The site on 6-carboxy-5,6,7,8-tetrahydropterin synthase poses a mixed chemical problem. Its strands are rich in alanine and histidine, its helices carry several charges, and a loop presents both polar groups and rings. A binder must cover this surface while compensating the polar groups that lose contact with water.

The bacterial target's sequence: MKTSITKICTFAAAHSLPNHQGRCRNLHGHTYTLEVTVEGAIREDGPAAGMVLDFADLEQAIEDLVLSRLDHSYLNEVLEVVPTAEAIAGWVFTVLRQRGLPVTRVRLWESPTSHADVTE

The starting binder, a 119-residue nanobody: QLQLVESGGGLVQPGGSLRLSCEASGFTDTRGSRYWYRQAPGKQRELVAFILYNGGANYADSVKGRFTISRDNAKNTVYLQMNSLRPEDTAIYYCAKIYEENGEFEAYWGKGTPVTVSS

Here is the predicted structure of the unmutated complex.
Amino acid sequence: MKTSITKICTFAAAHSLPNHQGRCRNLHGHTYTLEVTVEGAIREDGPAAGMVLDFADLEQAIEDLVLSRLDHSYLNEVLEVVPTAEAIAGWVFTVLRQRGLPVTRVRLWESPTSHADVTE
Amino acid sequence: QLQLVESGGGLVQPGGSLRLSCEASGFTDTRGSRYWYRQAPGKQRELVAFILYNGGANYADSVKGRFTISRDNAKNTVYLQMNSLRPEDTAIYYCAKIYEENGEFEAYWGKGTPVTVSS
Repeated sequence: MKTSITKICTFAAAHSLPNHQGRCRNLHGHTYTLEVTVEGAIREDGPAAGMVLDFADLEQAIEDLVLSRLDHSYLNEVLEVVPTAEAIAGWVFTVLRQRGLPVTRVRLWESPTSHADVTE
Repeated sequence: QLQLVESGGGLVQPGGSLRLSCEASGFTDTRGSRYWYRQAPGKQRELVAFILYNGGANYADSVKGRFTISRDNAKNTVYLQMNSLRPEDTAIYYCAKIYEENGEFEAYWGKGTPVTVSS
């Protein structure tokens, strides 16, 4: 049995897609919904007993590593790549994994009906 | 009333220093990256530096090692410490931030503060 937990949060950011036709060439933005999934064994001891990871600790990591950089930012400057949903999700995955979190999926919703997934 | 107000510009000799400030007021969002741009006469506006909410800073190559960006989140103010100033740093310096309301996004700009580096 594999056990995972997911934290969902939102942030607002602006971007432009210079190679796109239509409105996406100009500055525009989204309220993104970010889902971060971590997998791990359920802990048997200590203050996090019964958990894969304390949700508050996961939330703090997302805040410190992701939201503090992306929220209300112009993503084209902050990320140094064309900030498509795929690229943003990939960046989030990489940043969290580099900190040692056992992230197995990042899902980034660009709208209520459109998302990008990044998995191992 | 939304405002970005730059201050601290002026006339300085080469090798001198200036400290620019930009106070944001009236914005409901307090978490965003903050940006300094400059525009010299006859040139396009160019990014000088930006600072993330967590304090992470990024600089244009032309100013690395001479300029330092910082922010005081409690005062909604961003600073640009400019040392070892050169004549090519002469420009109007603008602060900027992204503003969002009800799903609509805008780059919001201050009026600018002029900096002149001249012997």

Nothing here is measured: structures and outcomes alike are computed predictions. Numbering is sequential along each chain, not by an antibody scheme, and residues belong to the binder unless marked as the target's.

## Variant 1: position 107

In a word, the prediction for phenylalanine in place of Ala107 is better. The CDR3 alanine only grazes target Leu27, whereas the ring rests against target Leu27 and Tyr74, probably filling unused space. Although Arg31 loses its salt bridge to target Asp71, this becomes the running best.

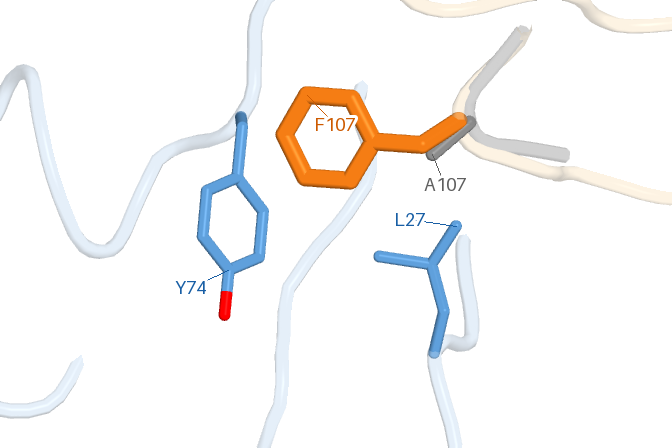
Phenylalanine in place of Ala107 near target Leu27 and Tyr74, with the old side chain gray, the new orange and target residues blue. Dashes in these pictures mark polar contacts in a single prediction; the description keeps to bonds found in a majority of the models.

## Variant 2: positions 29, 100 and 107

Threonine in place of Asp29, leucine in place of Glu100 and tyrosine in place of Phe107 have a strongly detrimental predicted effect on affinity. The binder cannot be placed reliably, so contacts offer no explanation. None is kept.

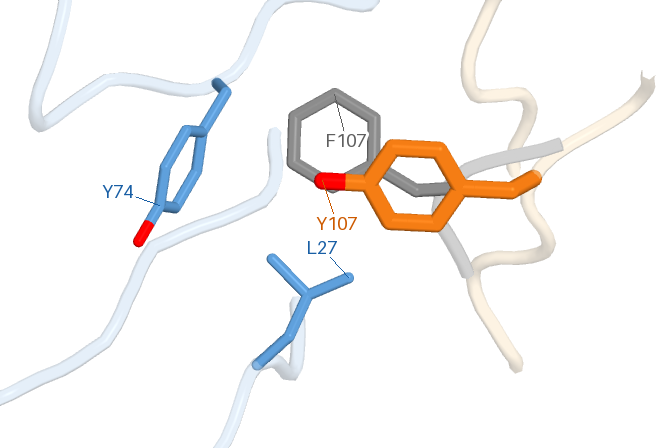
Tyrosine in place of Phe107, with target Leu27 and Tyr74.

## Variant 3: positions 35 and 53

My read on histidine in place of Tyr35 and serine in place of Tyr53 is probably no real difference in predicted affinity. Position 35 trades a hydrogen bond to the target's Tyr74 backbone for one to target Glu77, while Ser53 gains a backbone hydrogen bond with target Ser68. Gains and losses, here and elsewhere, may cancel. The running best stands.

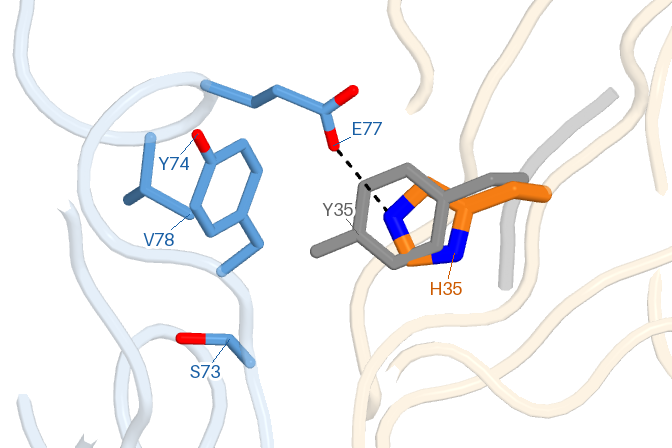
Histidine in place of Tyr35, with target Tyr74 and Glu77.

## Variant 4: positions 29, 52 and 105

With tyrosine in place of Asp29, serine in place of Leu52 and valine in place of Phe105, modelled binding underperforms the running best. Tyr29 gains a hydrogen bond to target Asp71, but Ser52 lets go of target Arg69 and Val78, and Val105 misses target Ala12, His28 and His30. The lost packing plausibly outweighs the gain.

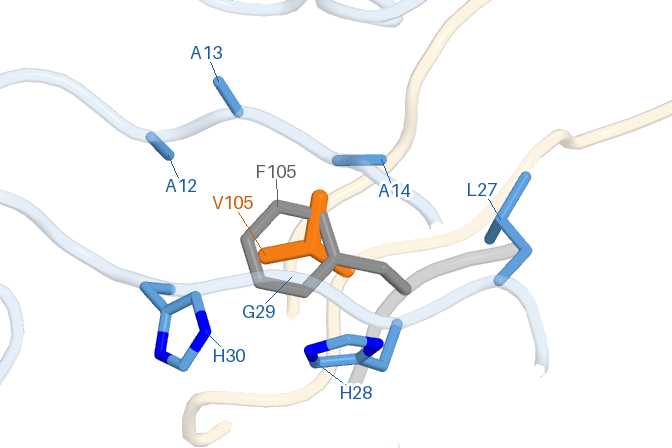
Valine in place of Phe105, with target Ala12 to Ala14 and Leu27 to His30.

## Variant 5: positions 50, 52 and 53

For leucine in place of Phe50, tyrosine in place of Leu52 and phenylalanine in place of Tyr53, the computed binding outlook is likely positive. Leu50 and Tyr52 keep contact with target Glu77 and Arg69 respectively, though neither reaches target Val78. Phe53's backbone and Asn54 both gain hydrogen bonds to target Ser68, suggesting a better-seated CDR2. All three are carried forward, sharing the credit.

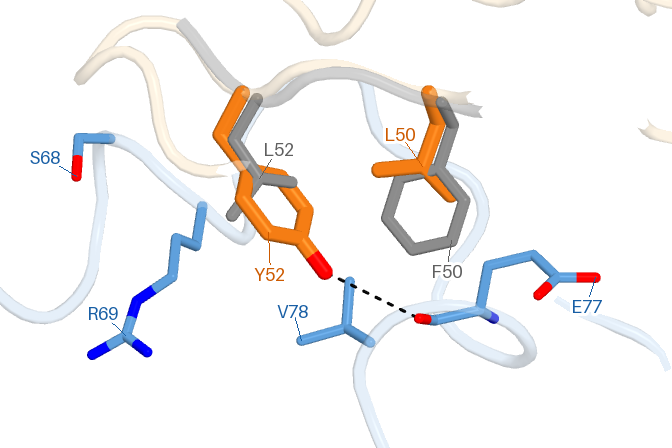
Tyrosine in place of Leu52 and leucine in place of Phe50, with target Ser68, Arg69, Glu77 and Val78.

## Variant 6: positions 29, 53 and 100

Phenylalanine in place of Asp29, tyrosine in place of Phe53 and aspartate in place of Glu100 get a one-word forecast: worse. Phe29 removes a negative charge near target Asp71, Tyr53 keeps the backbone bond, and position 100 stays peripheral. These contacts do not explain the loss, and the set is dropped.

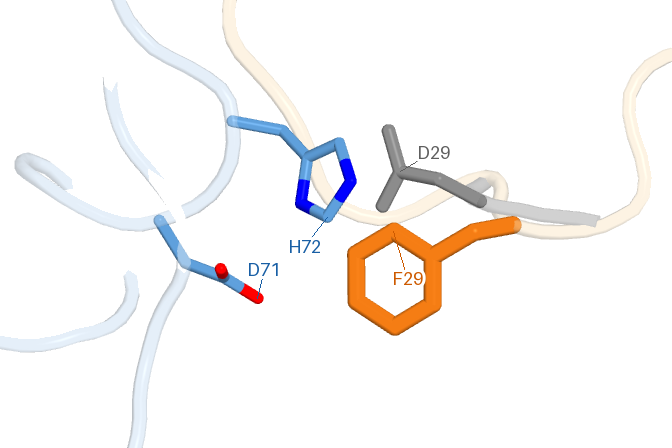
Phenylalanine in place of Asp29, with target Asp71 and His72.

## Variant 7: positions 50 and 98

The expected effect on affinity of threonine in place of both Leu50 and Ile98 is severely detrimental. No dependable complex emerges. In the running best, Leu50 meets target Glu77 and Ile98 bridges target Ala14 and His72 to Tyr74, roles that a smaller, polar residue may fill poorly.

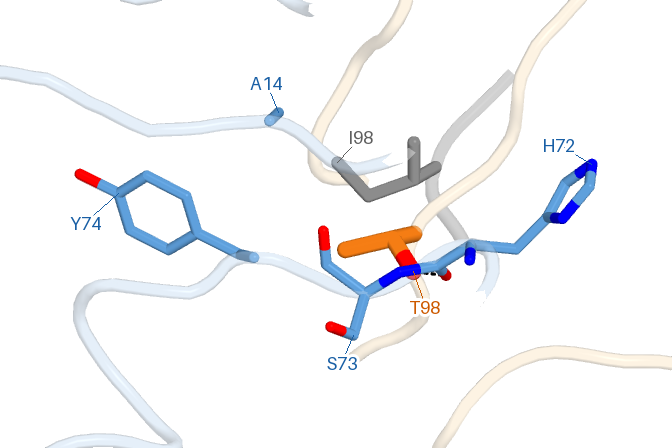
Threonine in place of Ile98, with target Ala14 and His72 to Tyr74.

## Variant 8: position 52

I read glutamate in place of Tyr52 as a probable loss in predicted affinity. It still lies against target Arg69 and even adds a salt bridge there. That pairing may not repay the cost of losing the ring and desolvating a carboxylate, and Tyr52 stays.

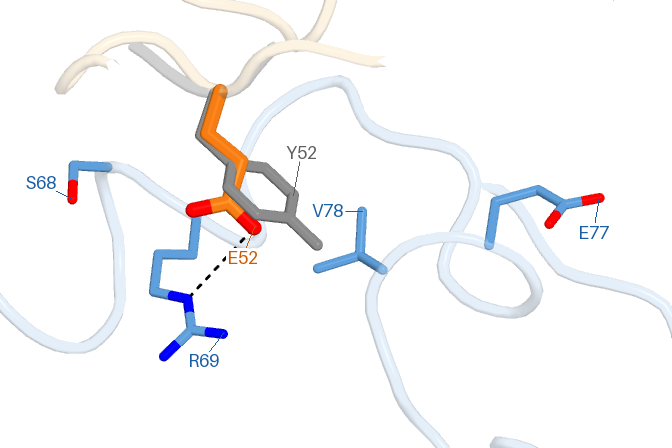
Glutamate in place of Tyr52, with target Arg69 and its neighbours.

## Variant 9: positions 32, 52 and 54

With methionine in place of Gly32, asparagine in place of Tyr52 and aspartate in place of Asn54, predicted binding falls far below the running best. There is no trustworthy structure to inspect. Crowding near target Asp71 and His72, or disturbed CDR2 contacts with target Ser68 and Arg69, are only possibilities.

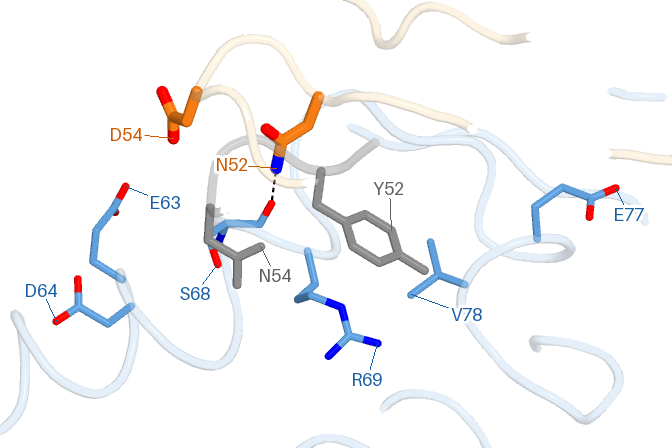
Asparagine in place of Tyr52 and aspartate in place of Asn54, with target Glu63, Asp64, Ser68 and Arg69.

## Variant 10: positions 29 and 105

The modelled outlook for leucine in place of Asp29 and asparagine in place of Phe105 is likely very negative. Leu29 retains contact with target His72. Asn105 hydrogen-bonds to the backbone of target Ala13 and His30 but covers less of the strands, which appear to prefer a nonpolar ring. Neither is kept.

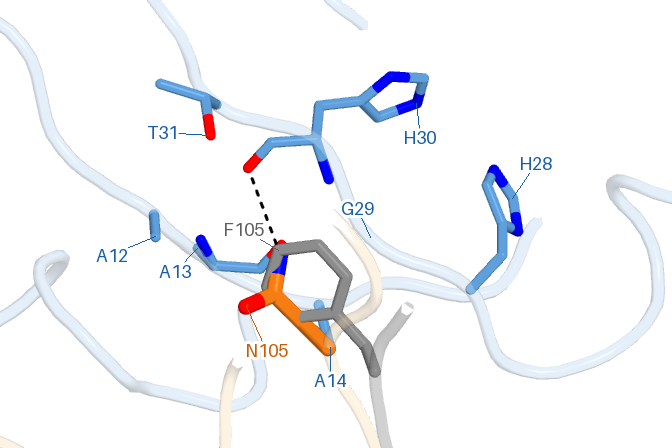
Asparagine in place of Phe105, with target Ala12 to Ala14 and His28 to Thr31.

## Variant 11: positions 31 and 35

Summed up briefly, asparagine in place of Arg31 with phenylalanine in place of Tyr35 is predicted to be far worse. The pair removes the charge that meets target Glu63 and the hydroxyl that reaches the target's Tyr74 backbone. Either could matter, but the binder's placement is too uncertain to tell.

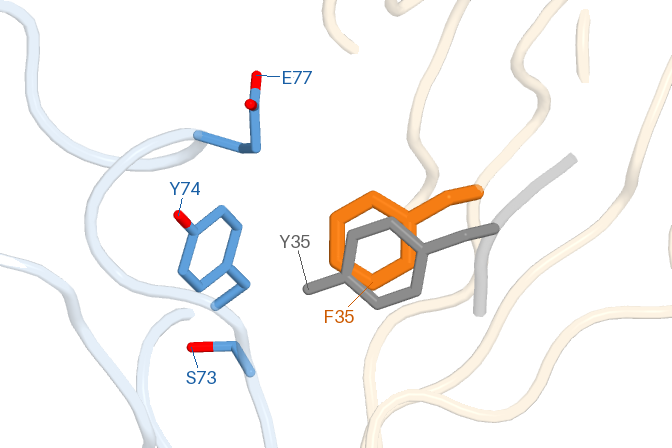
Phenylalanine in place of Tyr35, with target Ser73, Tyr74 and Glu77.

## Variant 12: positions 29 and 50

Phenylalanine in place of both Asp29 and Leu50 has a beneficial expected effect on affinity. Phe29 lies against target Asp71 and His72, probably relieving repulsion between the two aspartates, while the restored Phe50 still meets target Glu77. Neither mutation is isolated, and Phe29 also appears in the losing variant 6. The pair joins the running best.

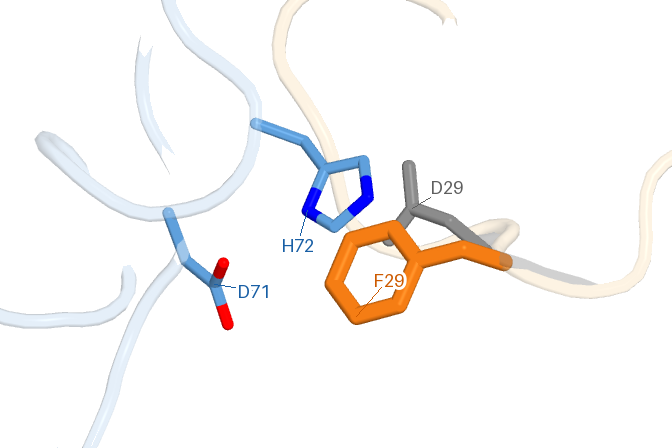
Phenylalanine in place of Asp29, with target Asp71 and His72.

## Variant 13: position 52

My reading of isoleucine in place of Tyr52 is probably a large loss in computed affinity. Tyr52 now spans target Arg69 and Val78, whereas isoleucine touches target Ser68 and Arg69. Ser33 and Phe53 lose hydrogen bonds to target Ser73 and Ser68 respectively, suggesting that the disturbance spreads.

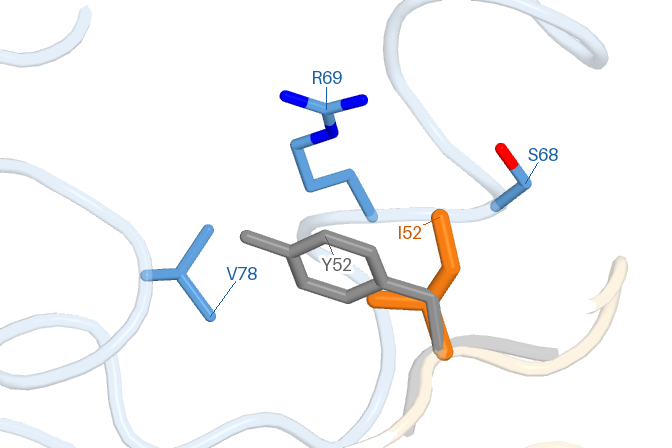
Isoleucine in place of Tyr52, with target Ser68, Arg69 and Val78.

## Variant 14: positions 29 and 52

The variant with tyrosine in place of Phe29 and leucine in place of Tyr52 greatly underperforms the running best in predicted binding. Position 29 loses target Asp71, position 52 loses target Val78, and Asn54 no longer hydrogen-bonds to target Ser68. Both CDR1 and CDR2 seem to fit less closely.

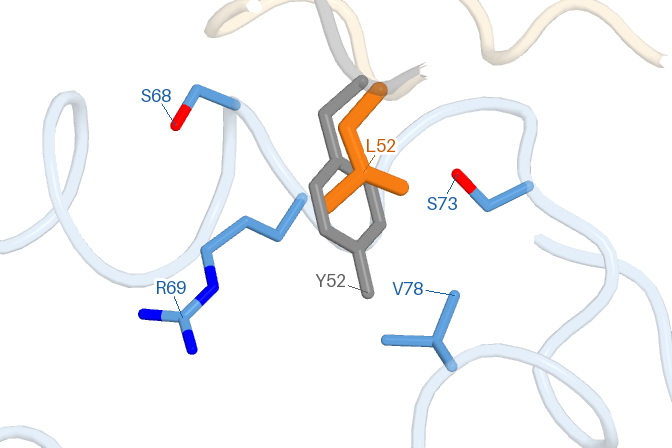
Leucine in place of Tyr52, with target Ser68, Arg69, Ser73 and Val78.

## Variant 15: positions 29, 52 and 105

For serine in place of Phe29, aspartate in place of Tyr52 and tryptophan in place of Phe105, the predicted outlook is likely very negative. Ser29 merely brushes target His72, Asp52 misses target Val78, and Trp105 exchanges target His30 for target Leu27. With two rings removed at once, tryptophan's own effect is unknown. All are dropped.

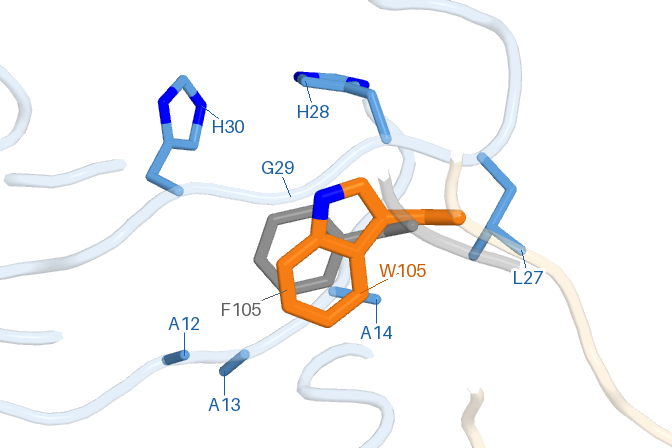
Tryptophan in place of Phe105, with target Ala12 to Ala14 and Leu27 to His30.

## Variant 16: position 52

One word covers the prediction for threonine in place of Tyr52: worse. It keeps target Arg69 but loses target Val78, which Phe50 picks up. The short side chain apparently cannot replace the ring's broad surface.

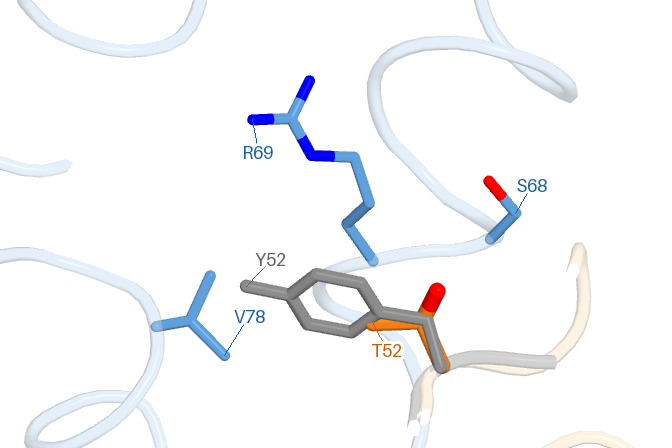
Threonine in place of Tyr52, with target Ser68, Arg69 and Val78.

## Variant 17: position 35

The computed effect on affinity of phenylalanine in place of Tyr35 is strongly detrimental. The ring still rests on target Tyr74, but the hydrogen bond to that residue's backbone disappears. A polar anchor seems important here, consistent with the neutral variant 3, where histidine finds another partner.

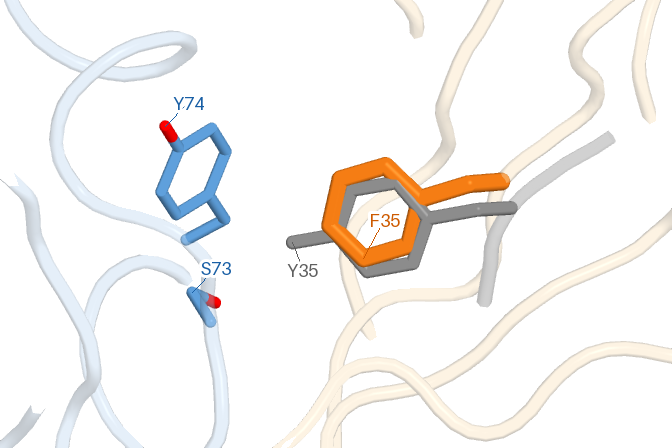
Phenylalanine in place of Tyr35, with target Ser73 and Tyr74.

## Variant 18: positions 33 and 52

I read alanine in place of Ser33 with isoleucine in place of Tyr52 as probably a large loss in predicted affinity. Position 33 loses its hydrogen bonds to target His72 and Ser73, and Ile52 misses target Val78. Isoleucine alone already fares far worse, so alanine's share is unclear.

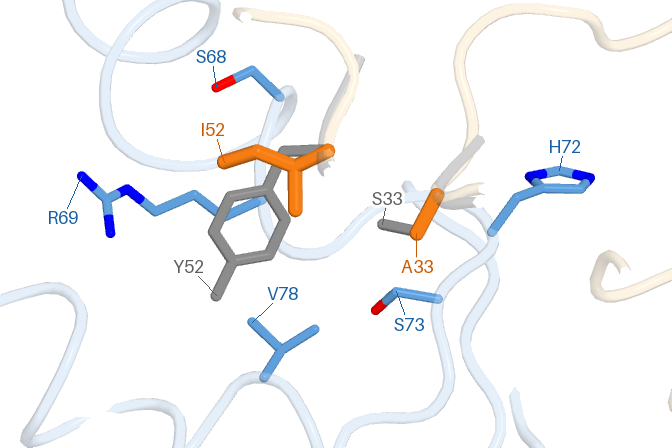
Alanine in place of Ser33 and isoleucine in place of Tyr52, with target Arg69, His72, Ser73 and Val78.

## What the target wants

The overall best is variant 12, confidently modelled and predicted to bind far better than the start: QLQLVESGGGLVQPGGSLRLSCEASGFTFTRGSRYWYRQAPGKQRELVAFIYFNGGANYADSVKGRFTISRDNAKNTVYLQMNSLRPEDTAIYYCAKIYEENGEFEFYWGKGTPVTVSS

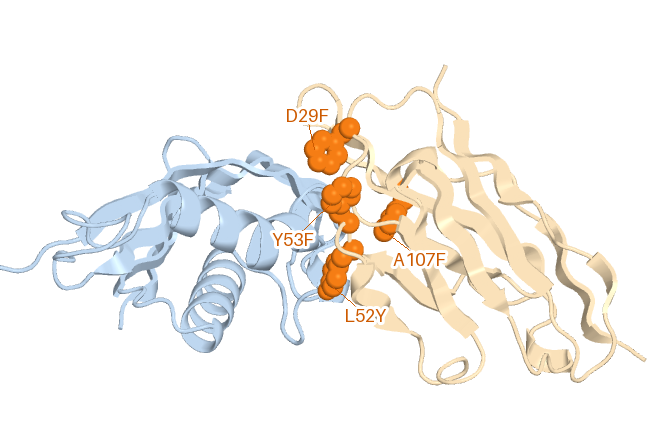
The whole final complex, target pale blue and binder pale orange, with side chains that differ from the start as orange spheres.

This design differs from the start at Phe29, Tyr52, Phe53 and Phe107. The predictions favor broad aromatic surfaces: Phe105 across the target's strands, Phe107 on target Tyr74, Tyr52 over target Arg69 and Val78 and, as a pair, Phe29 on target Asp71 and His72 with Phe50 on target Glu77. Nonpolar Ile98 links the target's strands and loop.

They also favor polar anchors, most clearly Tyr35's hydroxyl on the target's Tyr74 backbone. Arg31 pairs with target Glu63, Ser33 bonds to target His72 and Ser73, and Asn54 and the Phe53 backbone hold target Ser68, though none of these four is mutated alone.

The predictions argue against removing the Tyr35 hydroxyl or putting a smaller or acidic residue at 52 and, from combined mutations only, against shrinking 98 or 105. An added salt bridge or hydrogen bond does not appear to repay a lost ring at 52 or 105.